# Reshaping a minibinder for ribosomal protein bS6

The site on small ribosomal subunit protein bS6, from unclassified candidate division NC10, poses a problem of mixed chemistry. Its strands expose hydrophobic side chains among charged ones, with loops and a helix alongside. A binder must cover this surface while compensating for any water it strips from polar groups.

Target sequence: MSGMRSYELIAVYDPALSEEAVEGGIERLRGLIEKGGGQVQEVQKGGKKRLAYEIKKKREGVYVLCRFTATPAALLEVERNLRITESVLRYLSVRVEEPRARRPEGPEKAPVAQATEEAS

Starting minibinder, 88 residues: GEKEEFKDPLEILAQLMPDNNKLDEEGNRKFSEEDFEEMEKRAEEVLKKVSKENLKKFLEYLGESVYENREARELIRRKVEEFLEENQ

Predicted complex (target, then binder):
């Protein structure tokens, strides 16, 4: 409960992975986050893009952004998992005060959660 | 190269970080002189591949996010500001 923090994470996957394999990697990350008591708030699949420079002999990668809450310990486990995953070319996590995707640029003061109030 | 390849601030930041970017058990990132040199070289290569509009958004992200290594954040911010000044 105390110690829960907001993070944004990017993972860059091997461009040779199928969409199903990338989705499997995303599900593995979700499982690690939730097992540690955290919550995945959003996942954005950015598609295949060129890298700024060659990484592991690849010049492209599949970008996945994830916004979530987790304890610092759970985050370390997520990063450890990514570090040992050969199909992950690069990863980075950043602690944030508020995830950006929840508030579009120049927030309307109608956050996504309020925009979905009728769905409940 | 297209100048619009990197739009999201986190995509830009991920390309700038050195290979040694892991968090320690205390949640900090610690960088050697070689890591900082790596970041500087990457900045010279990466920033020219980002539009000026997206670099300005990146600066806002750096100023609003909590980043576990203040020295690295300041280095990156300075490199971006210098780049924007030199390239109008």

Every structure and outcome here is computed, and none is measured in an experiment. Each step makes one replacement in the best design so far and is judged against that design.

## Step 1: R29E

Binder loop residue R29 forms a salt bridge with target E79 and hydrogen bonds with the side chain and backbone of target S93. There is reason to expect that R29E makes binding much weaker.

Glutamate loses these bonds and only grazes target L92 and S93. Placing a negative charge near E79 probably adds repulsion to the loss. Arginine stays.

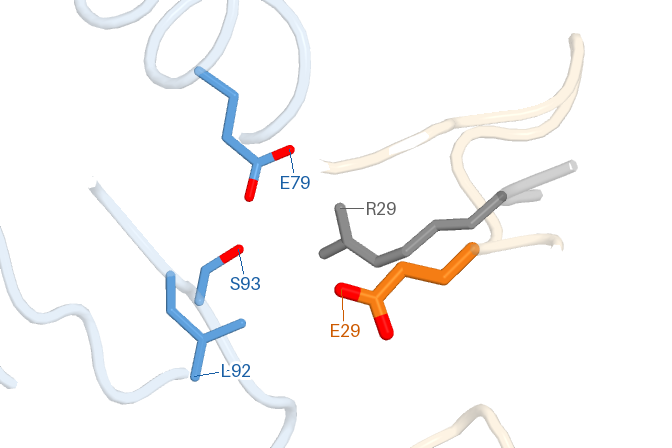
R29E, with the old side chain in gray, the new one in orange, and target E79, L92 and S93 in blue. The close-ups each come from a single predicted structure, whose polar contacts are dashed; only those that persist from model to model count as bonds in the text.

## Step 2: L10W

L10, in the binder's first helix, nestles against target strand residues E8, L9, I10, L65 and V94. When you put L10W into the binder, predicted affinity falls sharply.

Tryptophan touches target I10, Y63 and L65 but gives up the rest, and binder E11 and A14 also lose packing. The ring seems too bulky for the helix to seat properly, and leucine is retained.

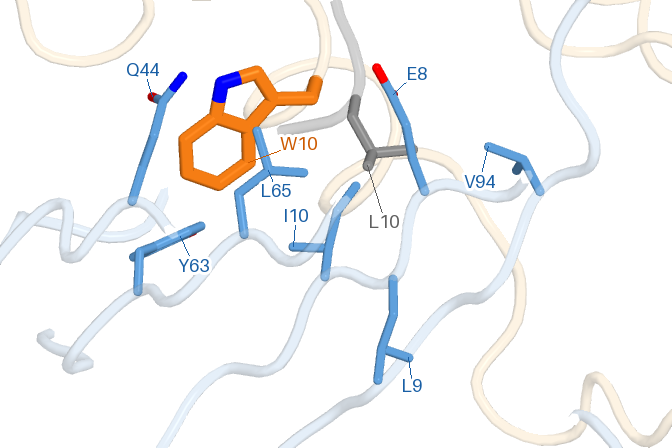
L10W among target residues including E8, I10, Y63, L65 and V94.

## Step 3: M17R

Binder loop residue M17 rests on target L92, and its backbone hydrogen bonds to target R90. With M17R, modelled binding moves steeply downward.

Arginine still touches L92, but the backbone bond disappears, as does the bond from binder N21 to target Y91. A positive charge near R90 may unsettle the loop. Methionine remains.

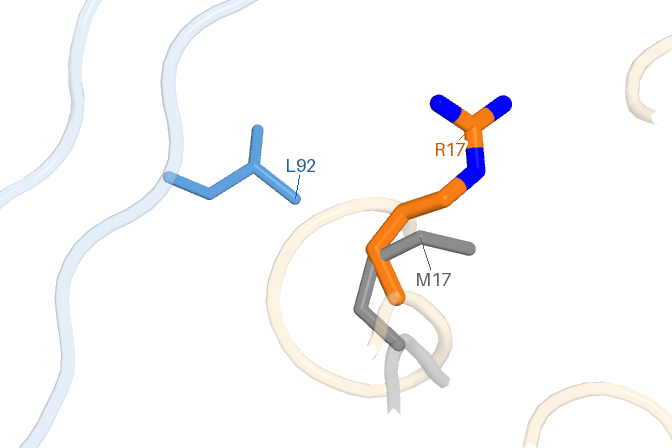
M17R beside target L92.

## Step 4: R29Y

Tyrosine replaces the binder arginine that links target E79 and S93. The R29Y variant shows poorer predicted binding.

Tyrosine hydrogen bonds to E79 and the S93 backbone and leans on target L92. Being neutral, it cannot form the salt bridge, which likely explains the decline. The replacement is dropped.

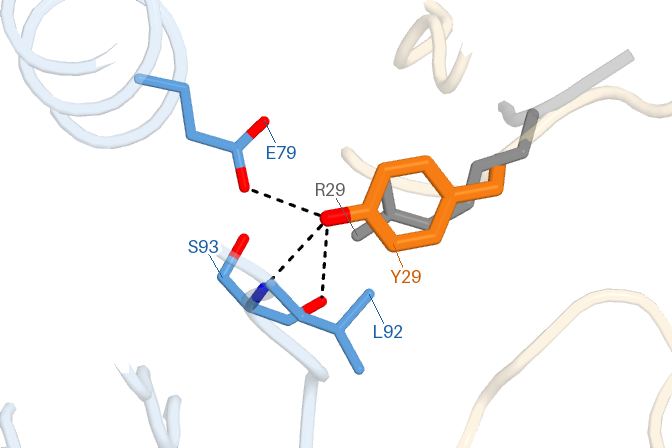
R29Y with target E79, L92 and S93.

## Step 5: L23Y

From a binder loop, L23 lies against L75, L76 and E79 on the target's helix. L23Y is expected to make binding weaker.

Tyrosine adds a hydrogen bond to E79 but loses L75, and the binder's bonds to the backbone of target Y91 and R95 lapse. Leucine's shape probably suits this surface better than a long, flat ring does, and L23 stays.

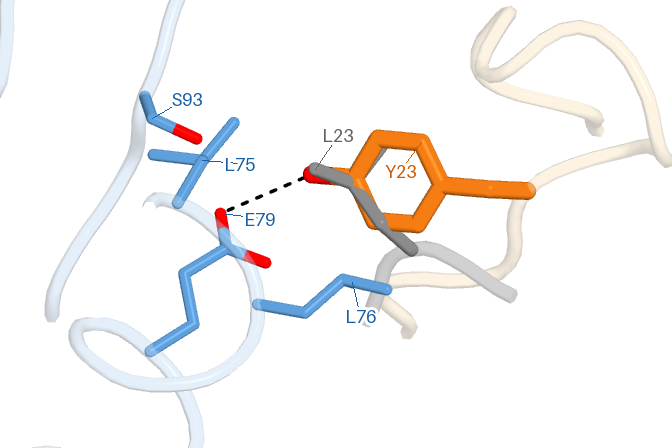
L23Y near target L75, L76, E79 and S93.

## Step 6: Y61V

Y61, in the binder's third helix, hydrogen bonds to target E8 and touches target R100. When you introduce Y61V, computed affinity falls.

Valine makes no lasting contact with the target. It appears too short to span the gap, and it has no hydroxyl to offer E8. Tyrosine is kept.

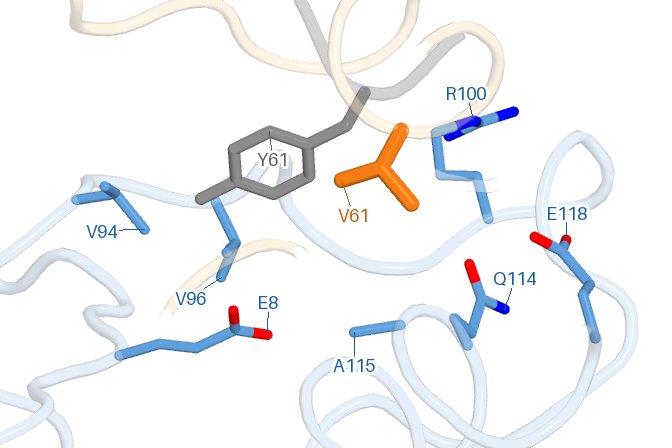
Y61V with target residues including E8, V94 and R100.

## Step 7: L10D

Aspartate replaces the binder leucine that covers target I10, L65, V94 and their neighbours. For L10D, the predicted direction of binding is sharply downward.

The binder can no longer be placed on the target with confidence, so its new contacts are unknown. Burying a charge against hydrophobic side chains is generally costly and is the likely cause. The starting design is still the best design so far.

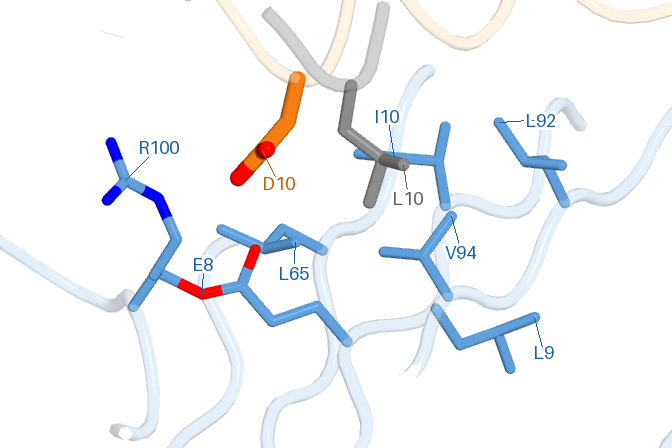
L10D with target residues including E8, I10, L65 and V94.

## Step 8: E5W

E5, in the binder's opening loop, lies against target R50 and forms a salt bridge with it. The E5W variant shows essentially unchanged binding in the prediction.

Tryptophan spreads over target R50, L51 and A52, while binder F6 loses L51 and binder M17 loses its bond to target R90. The new packing may just offset these losses and the missing salt bridge. E5W is not carried forward.

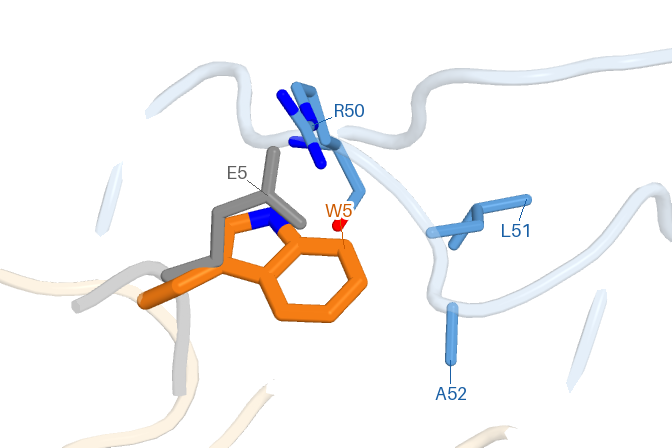
E5W beside target R50, L51 and A52.

## Step 9: E64M

E64, in the binder's third helix, has no consistent contact with the target. There is reason to expect that E64M makes binding stronger.

Methionine merely brushes target E97. Elsewhere, binder N21 gains packing against target Y91, and binder K22 comes near the like charge of target R83. These contacts do not clearly explain the gain, though removing a negative charge in the vicinity of E97 may help. The E64M variant becomes the best design so far.

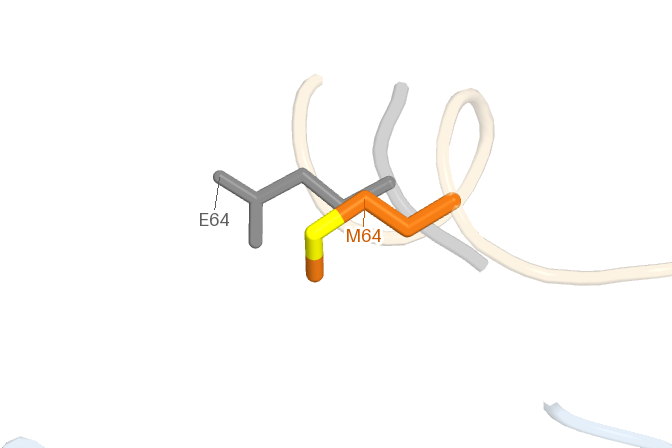
E64M, with no target residue close enough to be drawn.

## Step 10: L13V

L13, in the binder's first helix, touches target L92. When you add L13V to the design carrying E64M, predicted affinity holds about level.

Valine still reaches L92, while other contacts come and go. A smaller hydrophobic side chain seems sufficient here, but it offers no clear advantage and leucine stays.

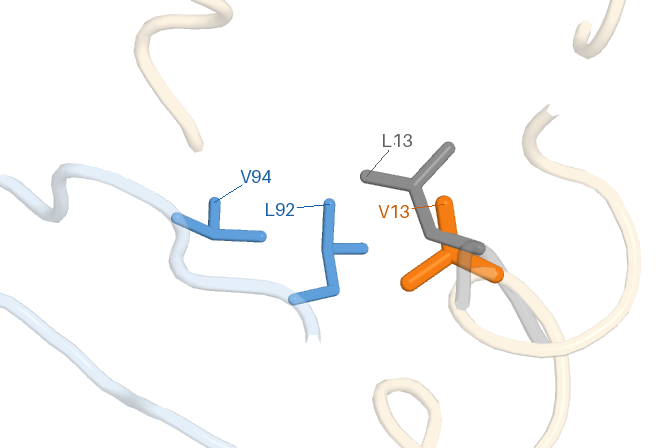
L13V near target L92 and V94.

## Step 11: Y61W

A larger ring replaces the binder tyrosine that meets target E8 and R100. With Y61W, computed binding heads steeply downward.

Tryptophan settles against target V94 and keeps neither original contact. Since both valine and tryptophan fare worse, this position probably depends on tyrosine's combination of reach and a hydroxyl for E8. Y61 is retained.

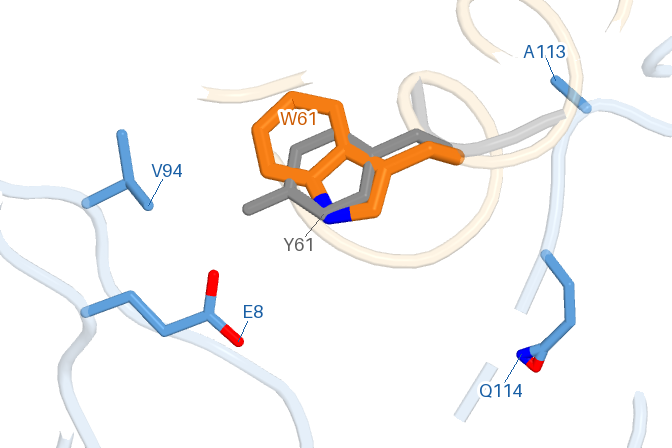
Y61W, with the old binder laid onto the new pose, near target E8, V94, A113 and Q114.

## Step 12: R29Y

With E64M in place, binder R29 still bonds to target E79 and S93. In this setting, the R29Y variant shows much poorer predicted binding.

Tyrosine hydrogen bonds to both and touches target L92, but the salt bridge is gone and the binder shifts on the target. Hydrogen bonds alone apparently cannot stand in for the charge pair. Arginine remains.

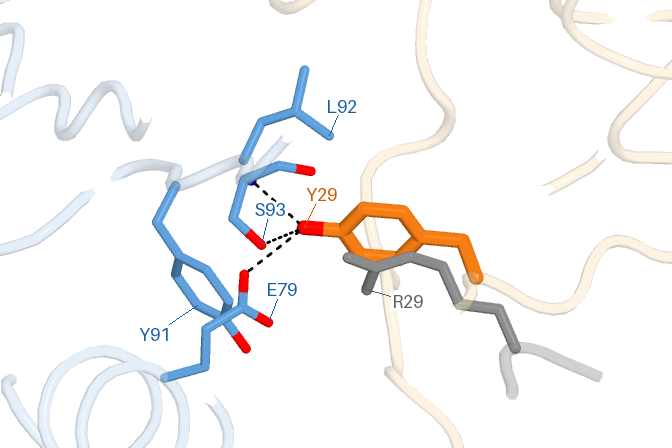
R29Y with target E79, Y91, L92 and S93.

## Step 13: L23A

Alanine trims the binder leucine that covers target L75, L76 and E79. We can expect L23A to make binding weaker.

The packing vanishes, and alanine offers only a backbone hydrogen bond to E79. Taken with L23Y, this suggests that the target's helix suits a medium-sized hydrophobic partner. The replacement is set aside.

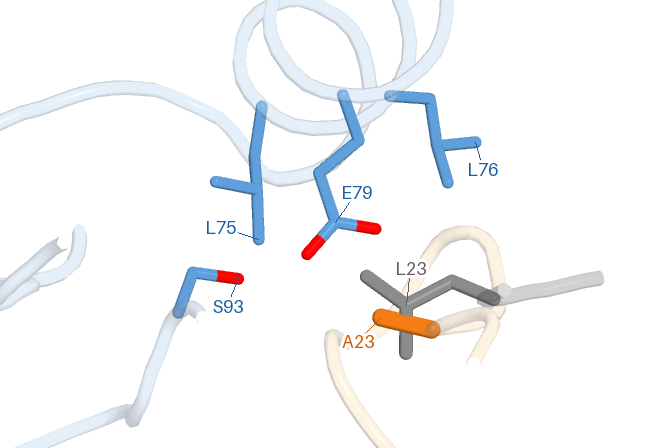
L23A near target L75, L76, E79 and S93.

## Step 14: A14V

A14, in the binder's first helix, touches target L92 and hydrogen bonds through its backbone to target R90. When you put A14V into the binder, predicted affinity rises.

Valine preserves both contacts and adds packing against target I10, R90 and Y91. Its extra methyl groups likely fill spare room over the strands, outweighing a lost salt bridge between binder D19 and R90. A14V joins E64M in the best design so far.

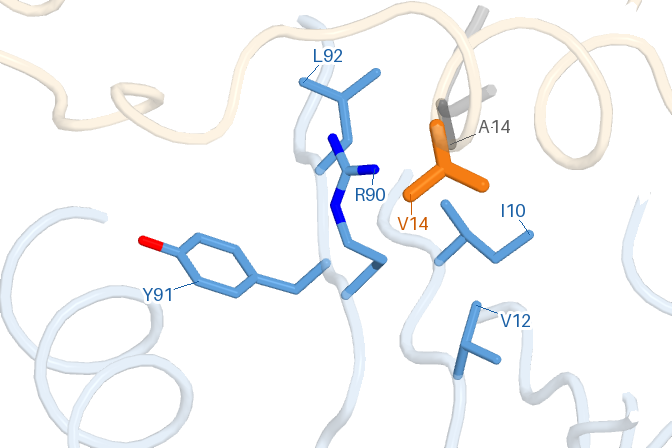
A14V among target I10, V12, R90, Y91 and L92.

## Step 15: R29Y

In the A14V/E64M design, binder R29 keeps its links to target E79 and S93. The predicted effect of R29Y on binding points downward.

Tyrosine now makes only a hydrogen bond to E79. Its contacts differ from one background to another, but the salt bridge is always missing, which makes that the likeliest common cause. R29 stays.

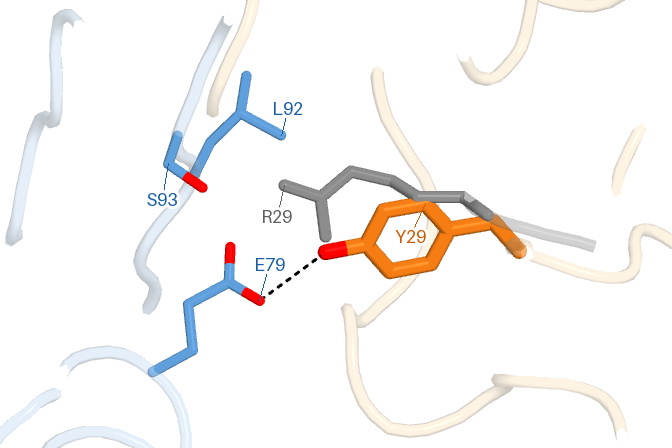
R29Y beside target E79, L92 and S93.

## Step 16: E5L

In the best design so far, binder E5 only skims target R50. The E5L variant shows about the same modelled binding.

Leucine lies against R50. As with tryptophan, hydrophobic contact here brings no clear benefit, perhaps because this loop position contributes little to the interface. Glutamate is kept.

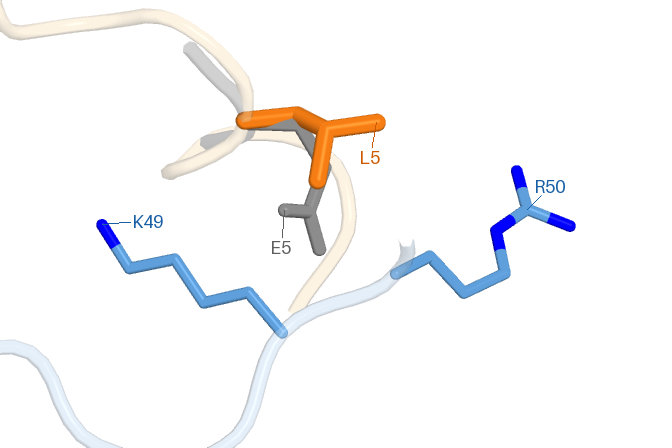
E5L near target K49 and R50.

## The final design: A14V/E64M

The best design overall carries A14V/E64M. It is predicted to bind far better than the starting design, and its interface is modelled with confidence.

Final sequence: GEKEEFKDPLEILVQLMPDNNKLDEEGNRKFSEEDFEEMEKRAEEVLKKVSKENLKKFLEYLGMSVYENREARELIRRKVEEFLEENQ

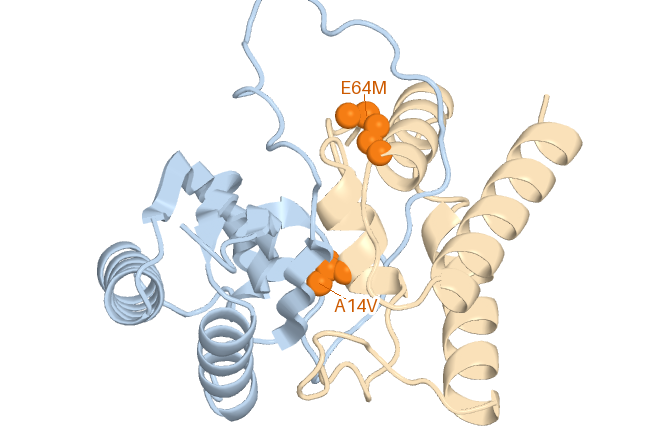
The whole final complex, with the target in pale blue, the binder in pale orange, and the A14V/E64M side chains as orange spheres.

## What this target wants from a binder

The predictions favor closely fitted aliphatic side chains where the binder's first helix crosses target I10, L65, L92 and V94. That means leucine at binder position 10, avoiding a bulky ring or a negative charge, and valine over alanine at 14. Position 13 accepts leucine or valine. In the following loop, methionine is preferred to arginine at 17, and leucine at 23 suits the target's helix better than alanine or tyrosine.

Around this hydrophobic centre, the predictions favor specific polar partners: arginine at binder position 29 for target E79 and S93, and tyrosine at 61 for target E8. Avoid reversing or removing that arginine's charge, or trading that tyrosine for a side chain without its hydroxyl.

At the margins, binder position 5 tolerates glutamate, leucine or tryptophan, while position 64 favors methionine over glutamate for reasons the contacts leave open. Overall, the predictions reward a modest increase in packing over the strands, provided the key polar partners stay in place.